The target is the tail component gp10 of bacteriophage HK97.

Target sequence: MTDCAKVFETALAAGNAALEAAKPTPMTVVGGGERYFVSEGACGFAWVAFKGNTKFGRWAKKVGVARAAYPTGMQYWVSQGGQSVDRKEAFARAFAAVLNSNGIEAYANYRMD

Starting antibody Fv, with heavy (HC) and light (LC) chains each numbered sequentially: VH: EVKLHQSGAELVNPGASVKISCKAPGYDFTSDFIEWVKQRPGHGLEWIGEIDTENGDTNYNEKFKDKATFTADTSSNTAYMQLSSLTSDDSAVYYCAKGPDRYWGQGTTVTVSS VL: DIELTQSPSSMYASLGERVTITCKASQDVVGLLNWFQQKPGKSPKTLIYHANKLADGVPSRFSGSGSGQDYSLIISSLEFEDMGIYYCLQGFIDPLTFGGGTKLELK

A model of the two together, with the target as the first chain:
């Protein structure tokens, strides 16, 4: 569907803009008697969940931008933002917001590594 | 090594129909779409359309919507493409593929006689 | 429809050479670009999917790069079995479309 592709493209643009604007919480890690400054903050993962039995869900499965979730649904996994969970979460939230504004029920998720 | 298995070559008269089968391994038939592709000698590849083997939904390239009809039979793990009202322009090799990034069938040559 | 323009249309290369084939899309395909190889009389074989992911069983000398409208297939060190025709395919917007092909021949 051309409309689904346009929504996805808009969501990617919004996600990338939020990722670039993000300001991760820096951290200091102590190991082996040394202190290490990690400007990008904690490592982690983020993804956007949505239903698979909708026009958008079927489109996302077809083109391969999302993977199936157990037991149901689809997930778009954020590959952008390096290792930074803060940047990935910012991407996921902005991405999901675009989907929701287009009538596609979606949820941003993240998990620290 | 793991390939889709298509039905054999067809020699058919103009105006007739032909039905090409594409059998997938049974363990994964419904997990992906089956794509159908046309290749003519000296011409590139053309996407005919696809079928979602999970629910039977189809999506056709507008160029082929009055030419091709897709079906799937989950009990036999087989997808089908029927080509109707055949002309010489339909003479080609037809491929099925399970996700264009994974597996292709061996191709089925259709020849429309004069 | 999205047009994919491959360059070059044909080329000669020596064993061990680095080979680069390009594919330019008429609009952004957001990394949903695949590369496959076809030898005469044989079915296509997928090499790279989603711009840069190596398909199962494909030698590591193959790699892909690019984003937006501009994509490349790279063979780091050409081997004899790499002769054939290479195609790009965009999977983003229907109808799915193919590049015109790049014929790779041994010098």
């Amino acid at each position: 569907m051309t409309d689904c592709a346009k929504v996805f493209e808009t969501a990617l643009a919004a996600g990338n803009a939020a990722l670039e604007a993000a300001k991760p919480t820096p951290m200091t890690v102590v190991g082996g008697g040394e202190r290490y400054f990690v400007s990008e903050g904690a490592c982690g993962f983020a993804w956007v969940a949505f239903k698979g039995n909708t026009k958008f869900g079927r489109w996302a499965k077809k083109v391969g931008v999302a993977r199936a979730a157990y037991p149901t649904g689809m997930q778009y996994w954020v590959s952008q933002g390096g290792q930074s969970v803060d940047r990935k979460e910012a991407f996921a939230r902005a991405f999901a917001a675009v989907l929701n504004s287009n009538g596609i029920e979606a949820y941003a998720n993240y998990r620290m590594d | 090594e793991v390939k889709l298995h298509q039905s054999g070559a067809e020699l058919v008269n103009p105006g007739a129909s032909v039905k090409i089968s594409c059998k997938a391994p049974g363990y994964d038939f419904t997990s992906d779409f089956i794509e159908w592709v046309k290749q003519r000698p000296g011409h590139g590849l053309e996407w005919i359309g696809e079928i979602d083997t999970e629910n039977g939904d189809t999506n056709y390239n507008e160029k082929f919507k009055d030419k091709a009809t897709f079906t799937a039979d989950t009990s036999s793990n087989t997808a089908y493409m029927q080509l109707s009202s055949l002309t010489s322009d339909d003479s080609a090799v037809y491929y099925c593929a399970k996700g264009p990034d994974r597996y292709w069938g061996q191709g089925t040559t259709v020849t429309v006689s004069s | 429809d999205i047009e994919l323009t491959q360059s070059p249309s044909s080329m000669y290369a020596s064993l061990g050479e680095r080979v680069t084939i390009t594919c330019k899309a008429s609009q952004d395909v957001v990394g949903l670009l695949n590369w496959f190889q076809q030898k005469p009389g044989k079915s296509p074989k997928t090499l790279i999917y989603h711009a840069n992911k190596l398909a199962d069983g494909v030698p590591s000398r193959f790699s892909g790069s690019g984003s937006g409208q501009d994509y490349s297939l790279i063979i780091s060190s050409l081997e004899f079995e790499d002769m054939g025709i290479y195609y790009c395919l965009q999977g983003f917007i229907d109808p799915l479309t193919f590049g015109g092909g790049t014929k790779l021949e041994l010098k």

All structures and binding outcomes described here are computed by a model rather than measured.

The first mutant combines HC S31T/D52S with LC L32F. HC Ser31 grazes target Lys61, HC Asp52 forms a salt bridge with that lysine, and LC Leu32 rests against target Val63 and Val65. Predicted binding is greatly reduced, and the starting design remains the running best. No reliable complex emerges, so the cause is uncertain, but a lost charge pair and crowding by the larger phenylalanine are both plausible.

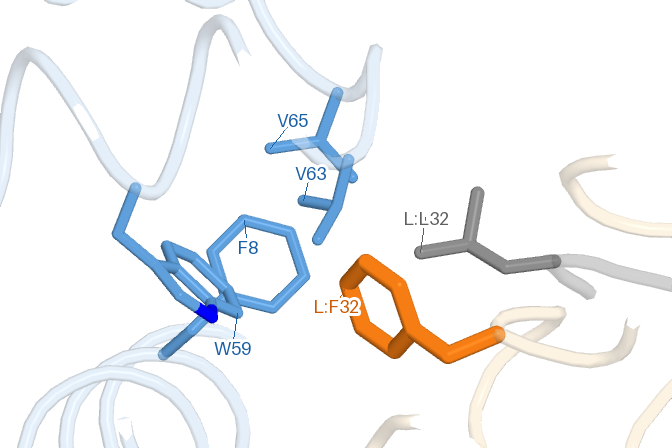
LC L32F is shown with target Phe8, Trp59, Val63 and Val65, with the old side chain in gray, the new one in orange and the target residues in blue. Only one of the repeated predictions is pictured each time, with dashes for its possible hydrogen bonds; the text counts only contacts that most of the models share.

LC G91W replaces a glycine that lies just within reach of target Val63. The mutant ranks far worse and is discarded. The model cannot place it on the target with confidence. Tryptophan is the largest side chain, and there is probably too little room for it here.

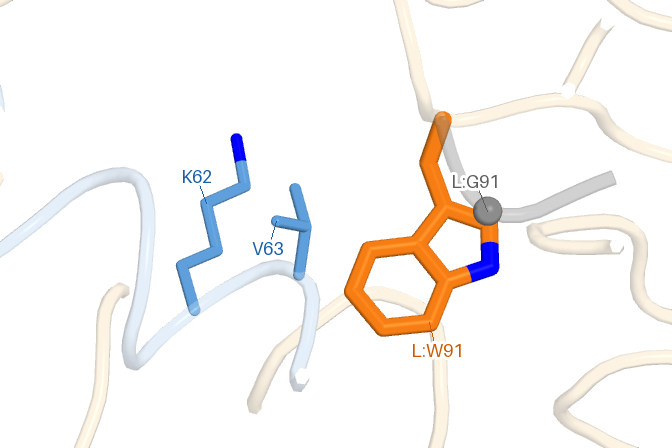
LC G91W is shown with target Lys62 and Val63.

HC F33D is paired with LC G91S/F92L. HC Phe33 lies against target Lys61 and Lys62, LC Gly91 grazes target Val63, and LC Phe92 contacts target Ala5 and Trp59. This mutant is predicted to bind far more weakly and is dropped. Its binding geometry is unresolved. Removing two aromatic rings probably sacrifices substantial packing, although the serine may also contribute.

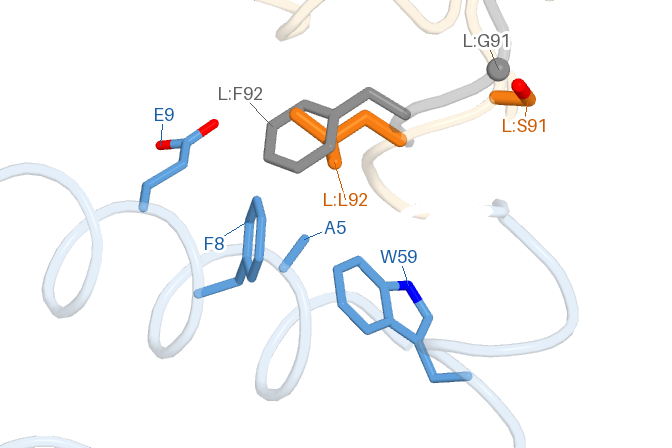
LC G91S/F92L is shown with target Ala5, Phe8, Glu9 and Trp59.

LC L32K/G91K/D94E alters the leucine on target Val63 and Val65, the glycine near Val63, and an aspartate paired with target Lys62. The combination is predicted to be strongly deleterious and is rejected. No dependable structure results, but placing two lysines against valines would be expected to strip water from their charges without offering a partner in return.

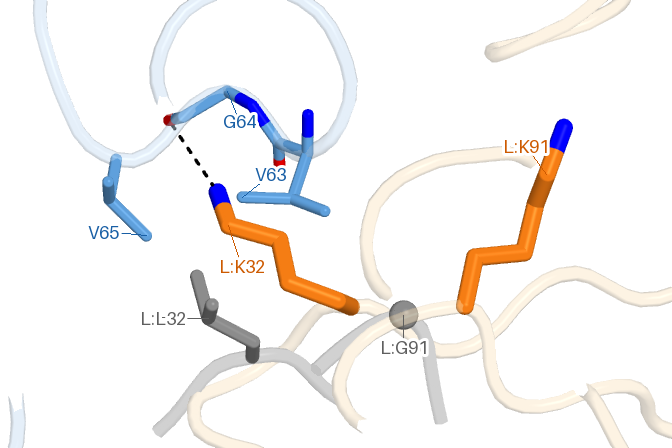
LC L32K/G91K is shown with target Val63, Gly64 and Val65.

HC D52L with LC D28T/D94T removes three carboxylates. HC Asp52 and LC Asp94 pair with target Lys61 and Lys62, respectively, while LC Asp28 sits near the like charge of target Glu9. Predicted binding is reduced, and the starting design stays. The bound arrangement is uncertain; any relief of repulsion may be outweighed by the loss of two salt bridges.

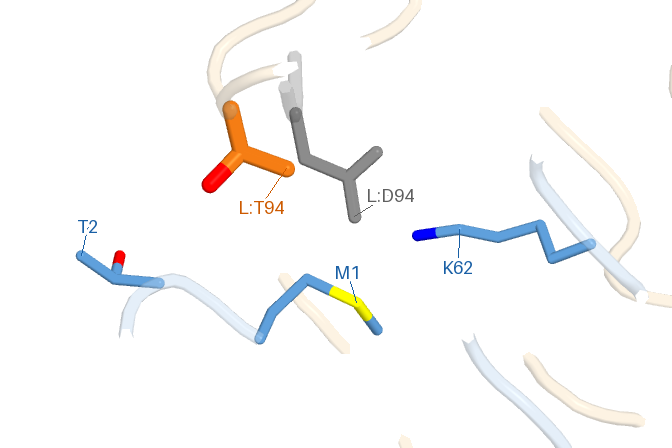
LC D94T is shown with target Met1, Thr2 and Lys62.

HC F33N with LC D94V replaces the ring lying on target Lys61 and Lys62 and the aspartate paired with Lys62. The mutant ranks worse and is set aside, with no trustworthy model of its complex. Lysine offers both a hydrocarbon stem for packing and a charged tip for pairing, and these mutations plausibly weaken both kinds of contact.

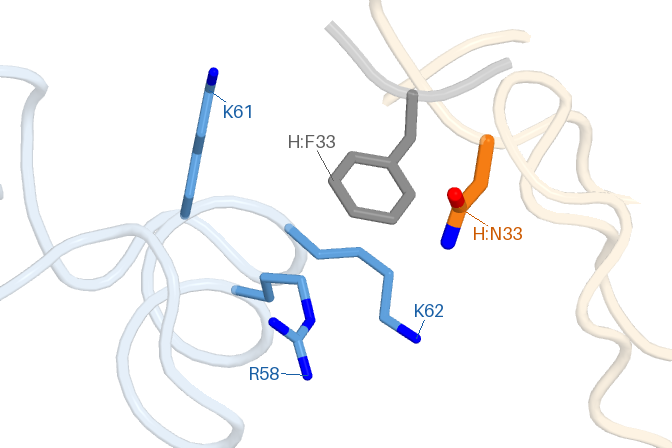
HC F33N is shown with target Arg58, Lys61 and Lys62.

HC G99P changes a glycine in CDR-H3 that has no consistent contact with the target. The modelled interface improves greatly, and this mutant becomes the running best. HC Pro99 packs against target Lys62, and LC Phe92 gains contact with target Glu9. HC Glu54 switches its salt bridge from target Lys61 to Arg58, while HC Asp57 loses its own bridge to Arg58. Proline probably helps both by adding nonpolar surface and by restricting a flexible loop.

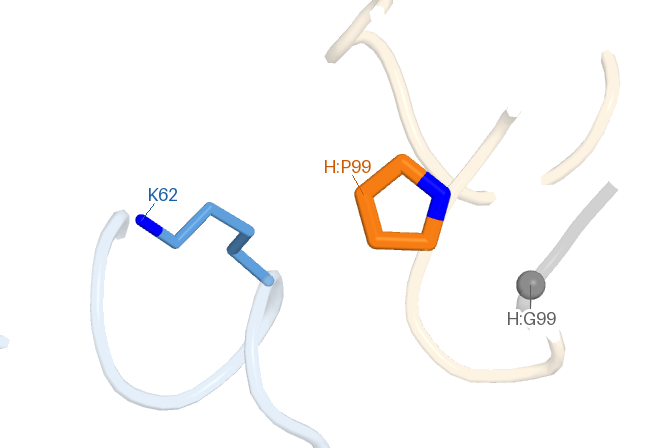
HC G99P is shown with target Lys62.

On this background, HC E54G removes a CDR-H2 glutamate that lies against target Arg58 and pairs with its charge. Predicted binding is essentially unchanged, and the mutation is not adopted. Glycine only brushes the arginine. The salt bridge apparently contributes little overall, as is common when water competes for the charges.

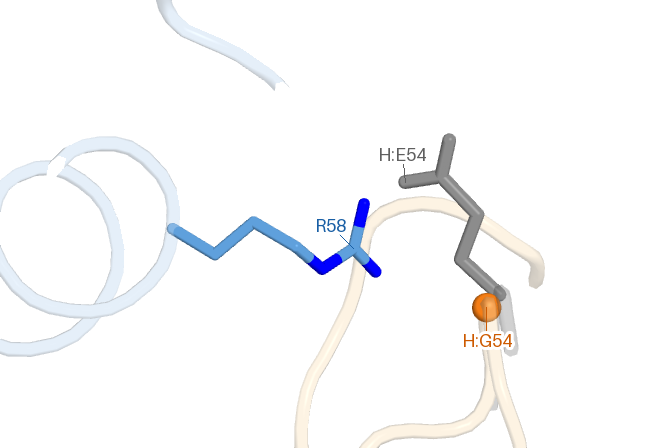
HC E54G is shown with target Arg58.

HC F33L/E54A/P100L changes all three heavy-chain loops. In the running best, Phe33 contacts target Arg58 and Lys62, Glu54 pairs with target Arg58, and Pro100 covers target Val63 and Gly64. The modelled interface deteriorates, so none is kept. HC Leu33 retains only Lys62, HC Leu100 shifts to that lysine, and HC Ala54 makes no lasting contact. LC Phe92 and Asp94 gain target Phe8 and Met1, respectively. Since removing the glutamate alone is neutral, the two leucines are the likelier causes.

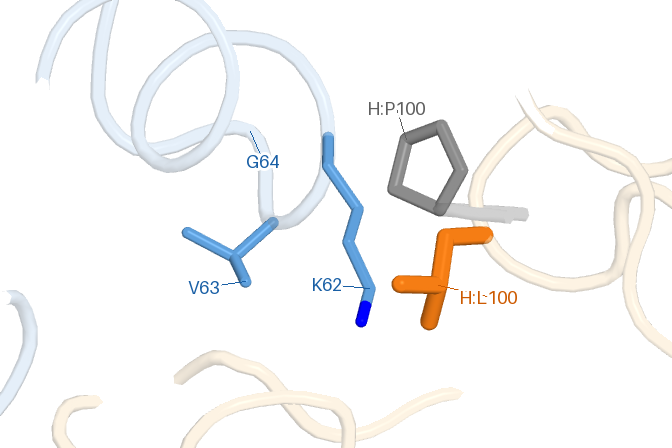
HC P100L is shown with target Lys62, Val63 and Gly64.

HC P100T accompanies LC G91Y/F92Y. HC Pro100 sits on target Val63 and Gly64, LC Gly91 lies near Val63, and LC Phe92 touches target Ala5, Glu9 and Trp59. The mutant ranks far worse and is discarded. No convincing complex is found. Tyrosine at LC position 91 may be too bulky, as tryptophan appears to be, but its effect cannot be separated from the others.

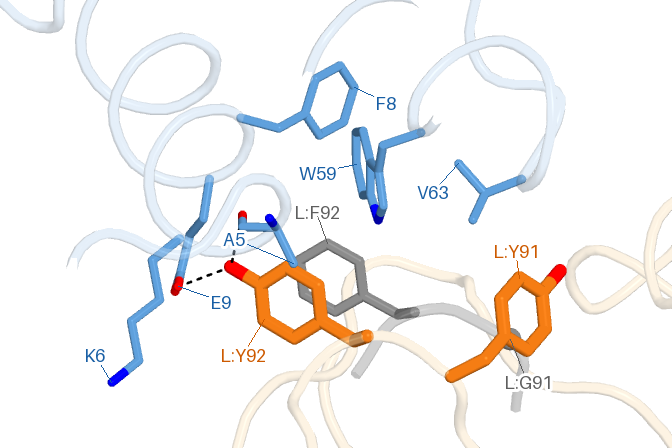
LC G91Y/F92Y is shown with target Ala5, Lys6, Phe8, Glu9, Trp59 and Val63.

HC F33D is now combined with LC L32V/H50L. HC Phe33 contacts target Arg58 and Lys62, and LC Leu32 spans target Val63 and Val65. LC His50 touches target Gly64 and hydrogen bonds to the Val63 backbone. Predicted binding is reduced, leaving the running best in place. HC Asp33 keeps only Lys62, LC Val32 keeps only Val63, and LC Leu50 touches Gly64 without the hydrogen bond. HC Asp52 and Glu54 also lose their bridges to Arg58. Together these losses probably outweigh a new contact between LC Val30 and target Phe8.

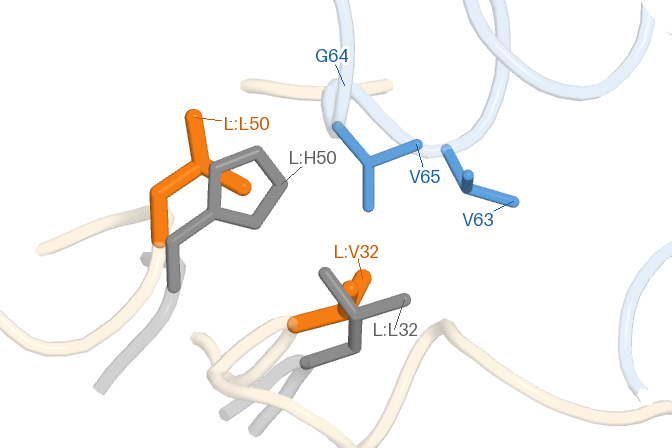
LC L32V/H50L is shown with target Val63, Gly64 and Val65.

HC D52Y replaces an aspartate that, in the running best, forms a salt bridge with target Arg58. The mutation is predicted to be deleterious and is rejected. Tyrosine lies against the arginine, but the bridge from HC Glu54 disappears too. Aromatic packing seems a poor substitute for negative charge at this position.

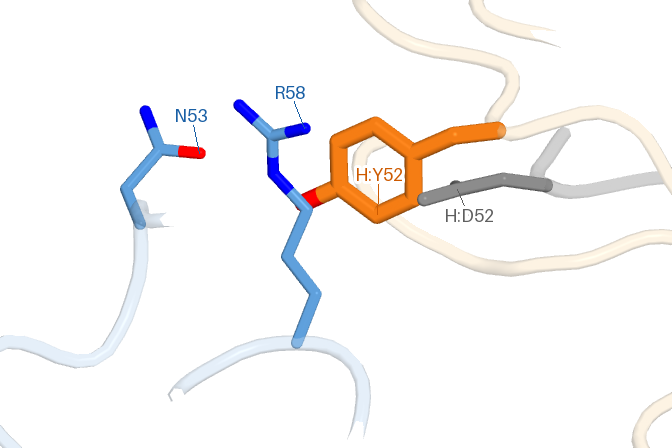
HC D52Y is shown with target Asn53 and Arg58.

HC P99G with LC G31N/D94E removes the proline on target Lys62 and changes two peripheral residues: LC Gly31 has no regular target contact, and LC Asp94 now only skims target Met1 and Thr2. The mutant is predicted to bind far more weakly and is dropped. Its placement is uncertain. Reversing the favorable proline mutation is the simplest explanation, although the LC mutations may add to the loss.

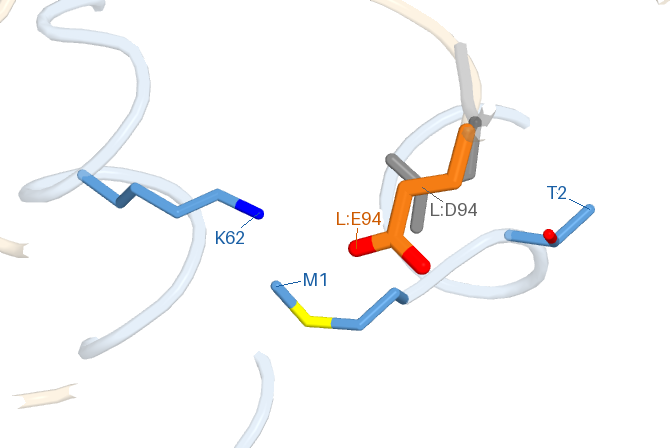
LC D94E is shown with target Met1, Thr2 and Lys62.

LC G91A/I93L alters two CDR-L3 residues that lightly touch target Val63 and Ala5, respectively. Predicted binding is improved, and both mutations join HC G99P in the running best. LC Leu93 packs against target Lys6, while LC Ala91 still only grazes Val63. Target Trp59 trades its contact with LC Phe92 for one with LC Leu32, and LC His50 gains target Val65. The added packing may help, and alanine may steady the loop with little bulk, but neither mutation is tested alone.

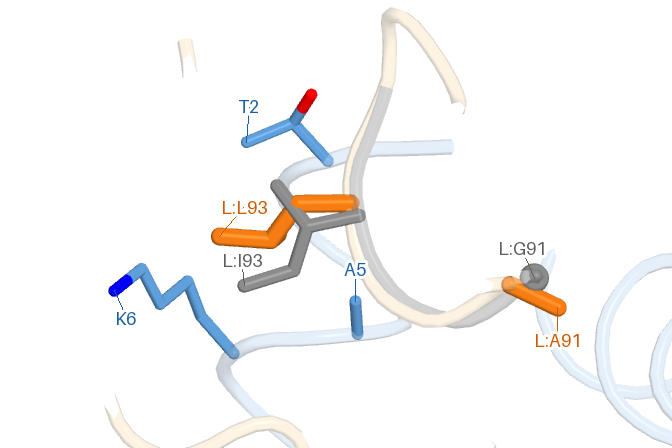
LC G91A/I93L is shown with target Thr2, Ala5 and Lys6.

HC S31D/E54G is combined with LC D94E. HC Ser31 makes backbone hydrogen bonds with target Arg58 and Lys61, HC Glu54 pairs with Arg58, and LC Asp94 skims target Met1 and Thr2. The mutant ranks better and becomes the running best. HC Asp31 only brushes Lys61, HC Gly54 has no persistent contact, and LC Glu94 remains peripheral. These contacts do not explain the gain, although the new aspartate might attract the basic patch from a distance.

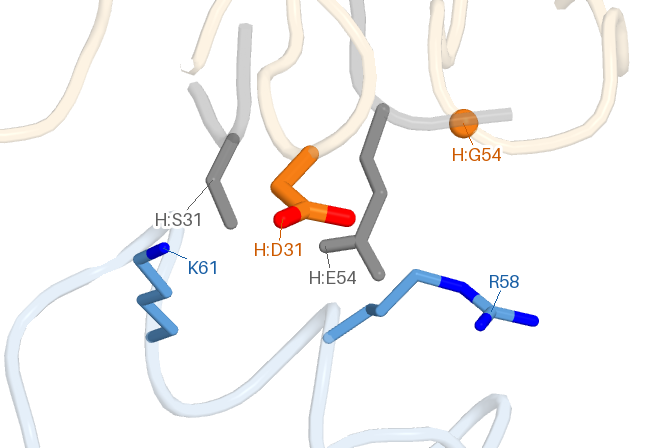
HC S31D/E54G is shown with target Arg58 and Lys61.

LC L93D replaces the leucine lying along target Lys6. The modelled interface deteriorates, and leucine is retained. The aspartate hydrogen bonds to target Thr2 instead of pairing with the lysine, and HC Phe33 loses contact with target Met1. Nonpolar packing appears more useful here, illustrating that a nearby lysine need not call for an acidic partner.

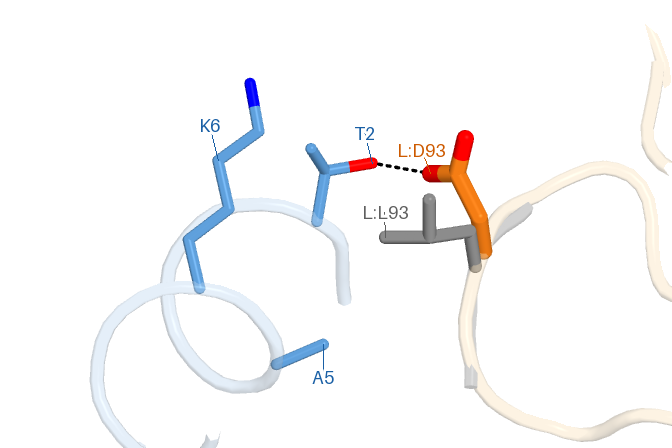
LC L93D is shown with target Thr2, Ala5 and Lys6.

HC D31S/D52R comes with LC Y49S. HC Asp31 grazes target Lys61, HC Asp52 pairs with target Arg58, and the framework residue LC Tyr49 rests on target Gly64. Predicted binding is greatly reduced, and the mutant is rejected. HC Ser31 still grazes Lys61, but HC Arg52 puts positive charge against Arg58, which loses its contact with HC Phe33. LC Ser49 no longer engages the target, while LC His50 moves from target Val65 to Gly64 and hydrogen bonds to the backbone of Val63 and Gly64. Charge repulsion and lost packing probably outweigh those new bonds.

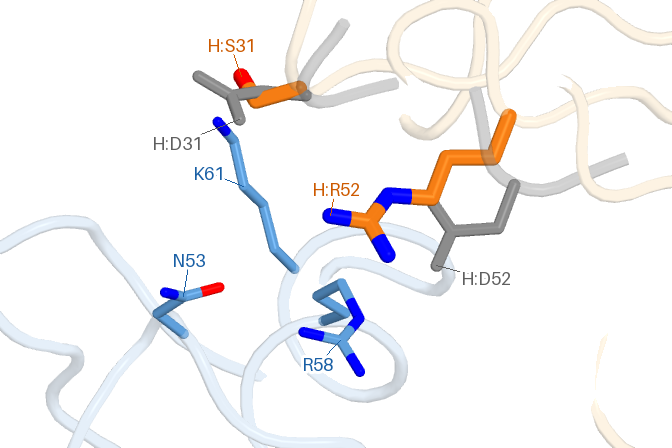
HC D31S/D52R is shown with target Asn53, Arg58 and Lys61.

The best design overall carries HC S31D/E54G/G99P and LC G91A/I93L/D94E. It ranks far better than the starting design, and its interface is predicted with confidence.

Final sequence: VH: EVKLHQSGAELVNPGASVKISCKAPGYDFTDDFIEWVKQRPGHGLEWIGEIDTGNGDTNYNEKFKDKATFTADTSSNTAYMQLSSLTSDDSAVYYCAKPPDRYWGQGTTVTVSS VL: DIELTQSPSSMYASLGERVTITCKASQDVVGLLNWFQQKPGKSPKTLIYHANKLADGVPSRFSGSGSGQDYSLIISSLEFEDMGIYYCLQAFLEPLTFGGGTKLELK

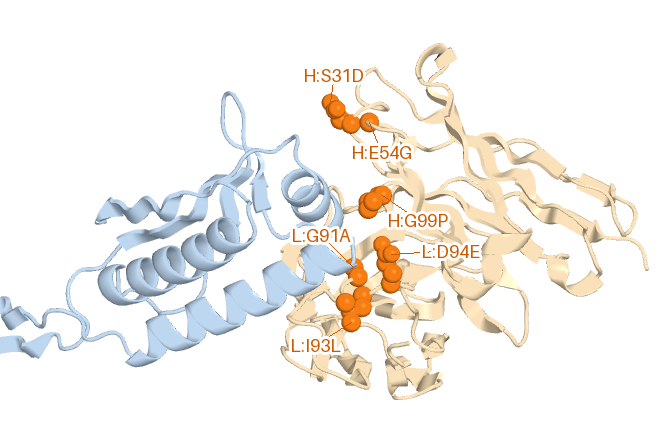
The final complex is shown with the target in pale blue, the binder in pale orange and the side chains that differ from the start as orange spheres.

The predictions favor a binder that meets the target's basic helix with both charge and packing. Acidic HC Glu50 and Asp52 pair with target Lys62 and Arg58, respectively, while aromatic HC Phe33 lies against both. Proline at HC position 99 adds contact with Lys62 and is the only gain traced to a single mutation.

The neighboring surface favors nonpolar and aromatic side chains. HC Pro100 and LC Tyr49 and His50 cover target Val63 through Val65, and LC Leu32 fits against target Phe8, Trp59, Val63 and Val65. LC Val30, Phe92 and Leu93 line the target's N-terminal helix. LC position 91 appears best kept small, as glycine or alanine, whereas the side chain at HC position 54 is dispensable.

The predictions disfavor bulk at LC position 91, loss of the acid at HC position 52, and aspartate at LC position 93. Less directly, the combined mutants argue against removing the interface's aromatic rings or placing charges against the target's valines.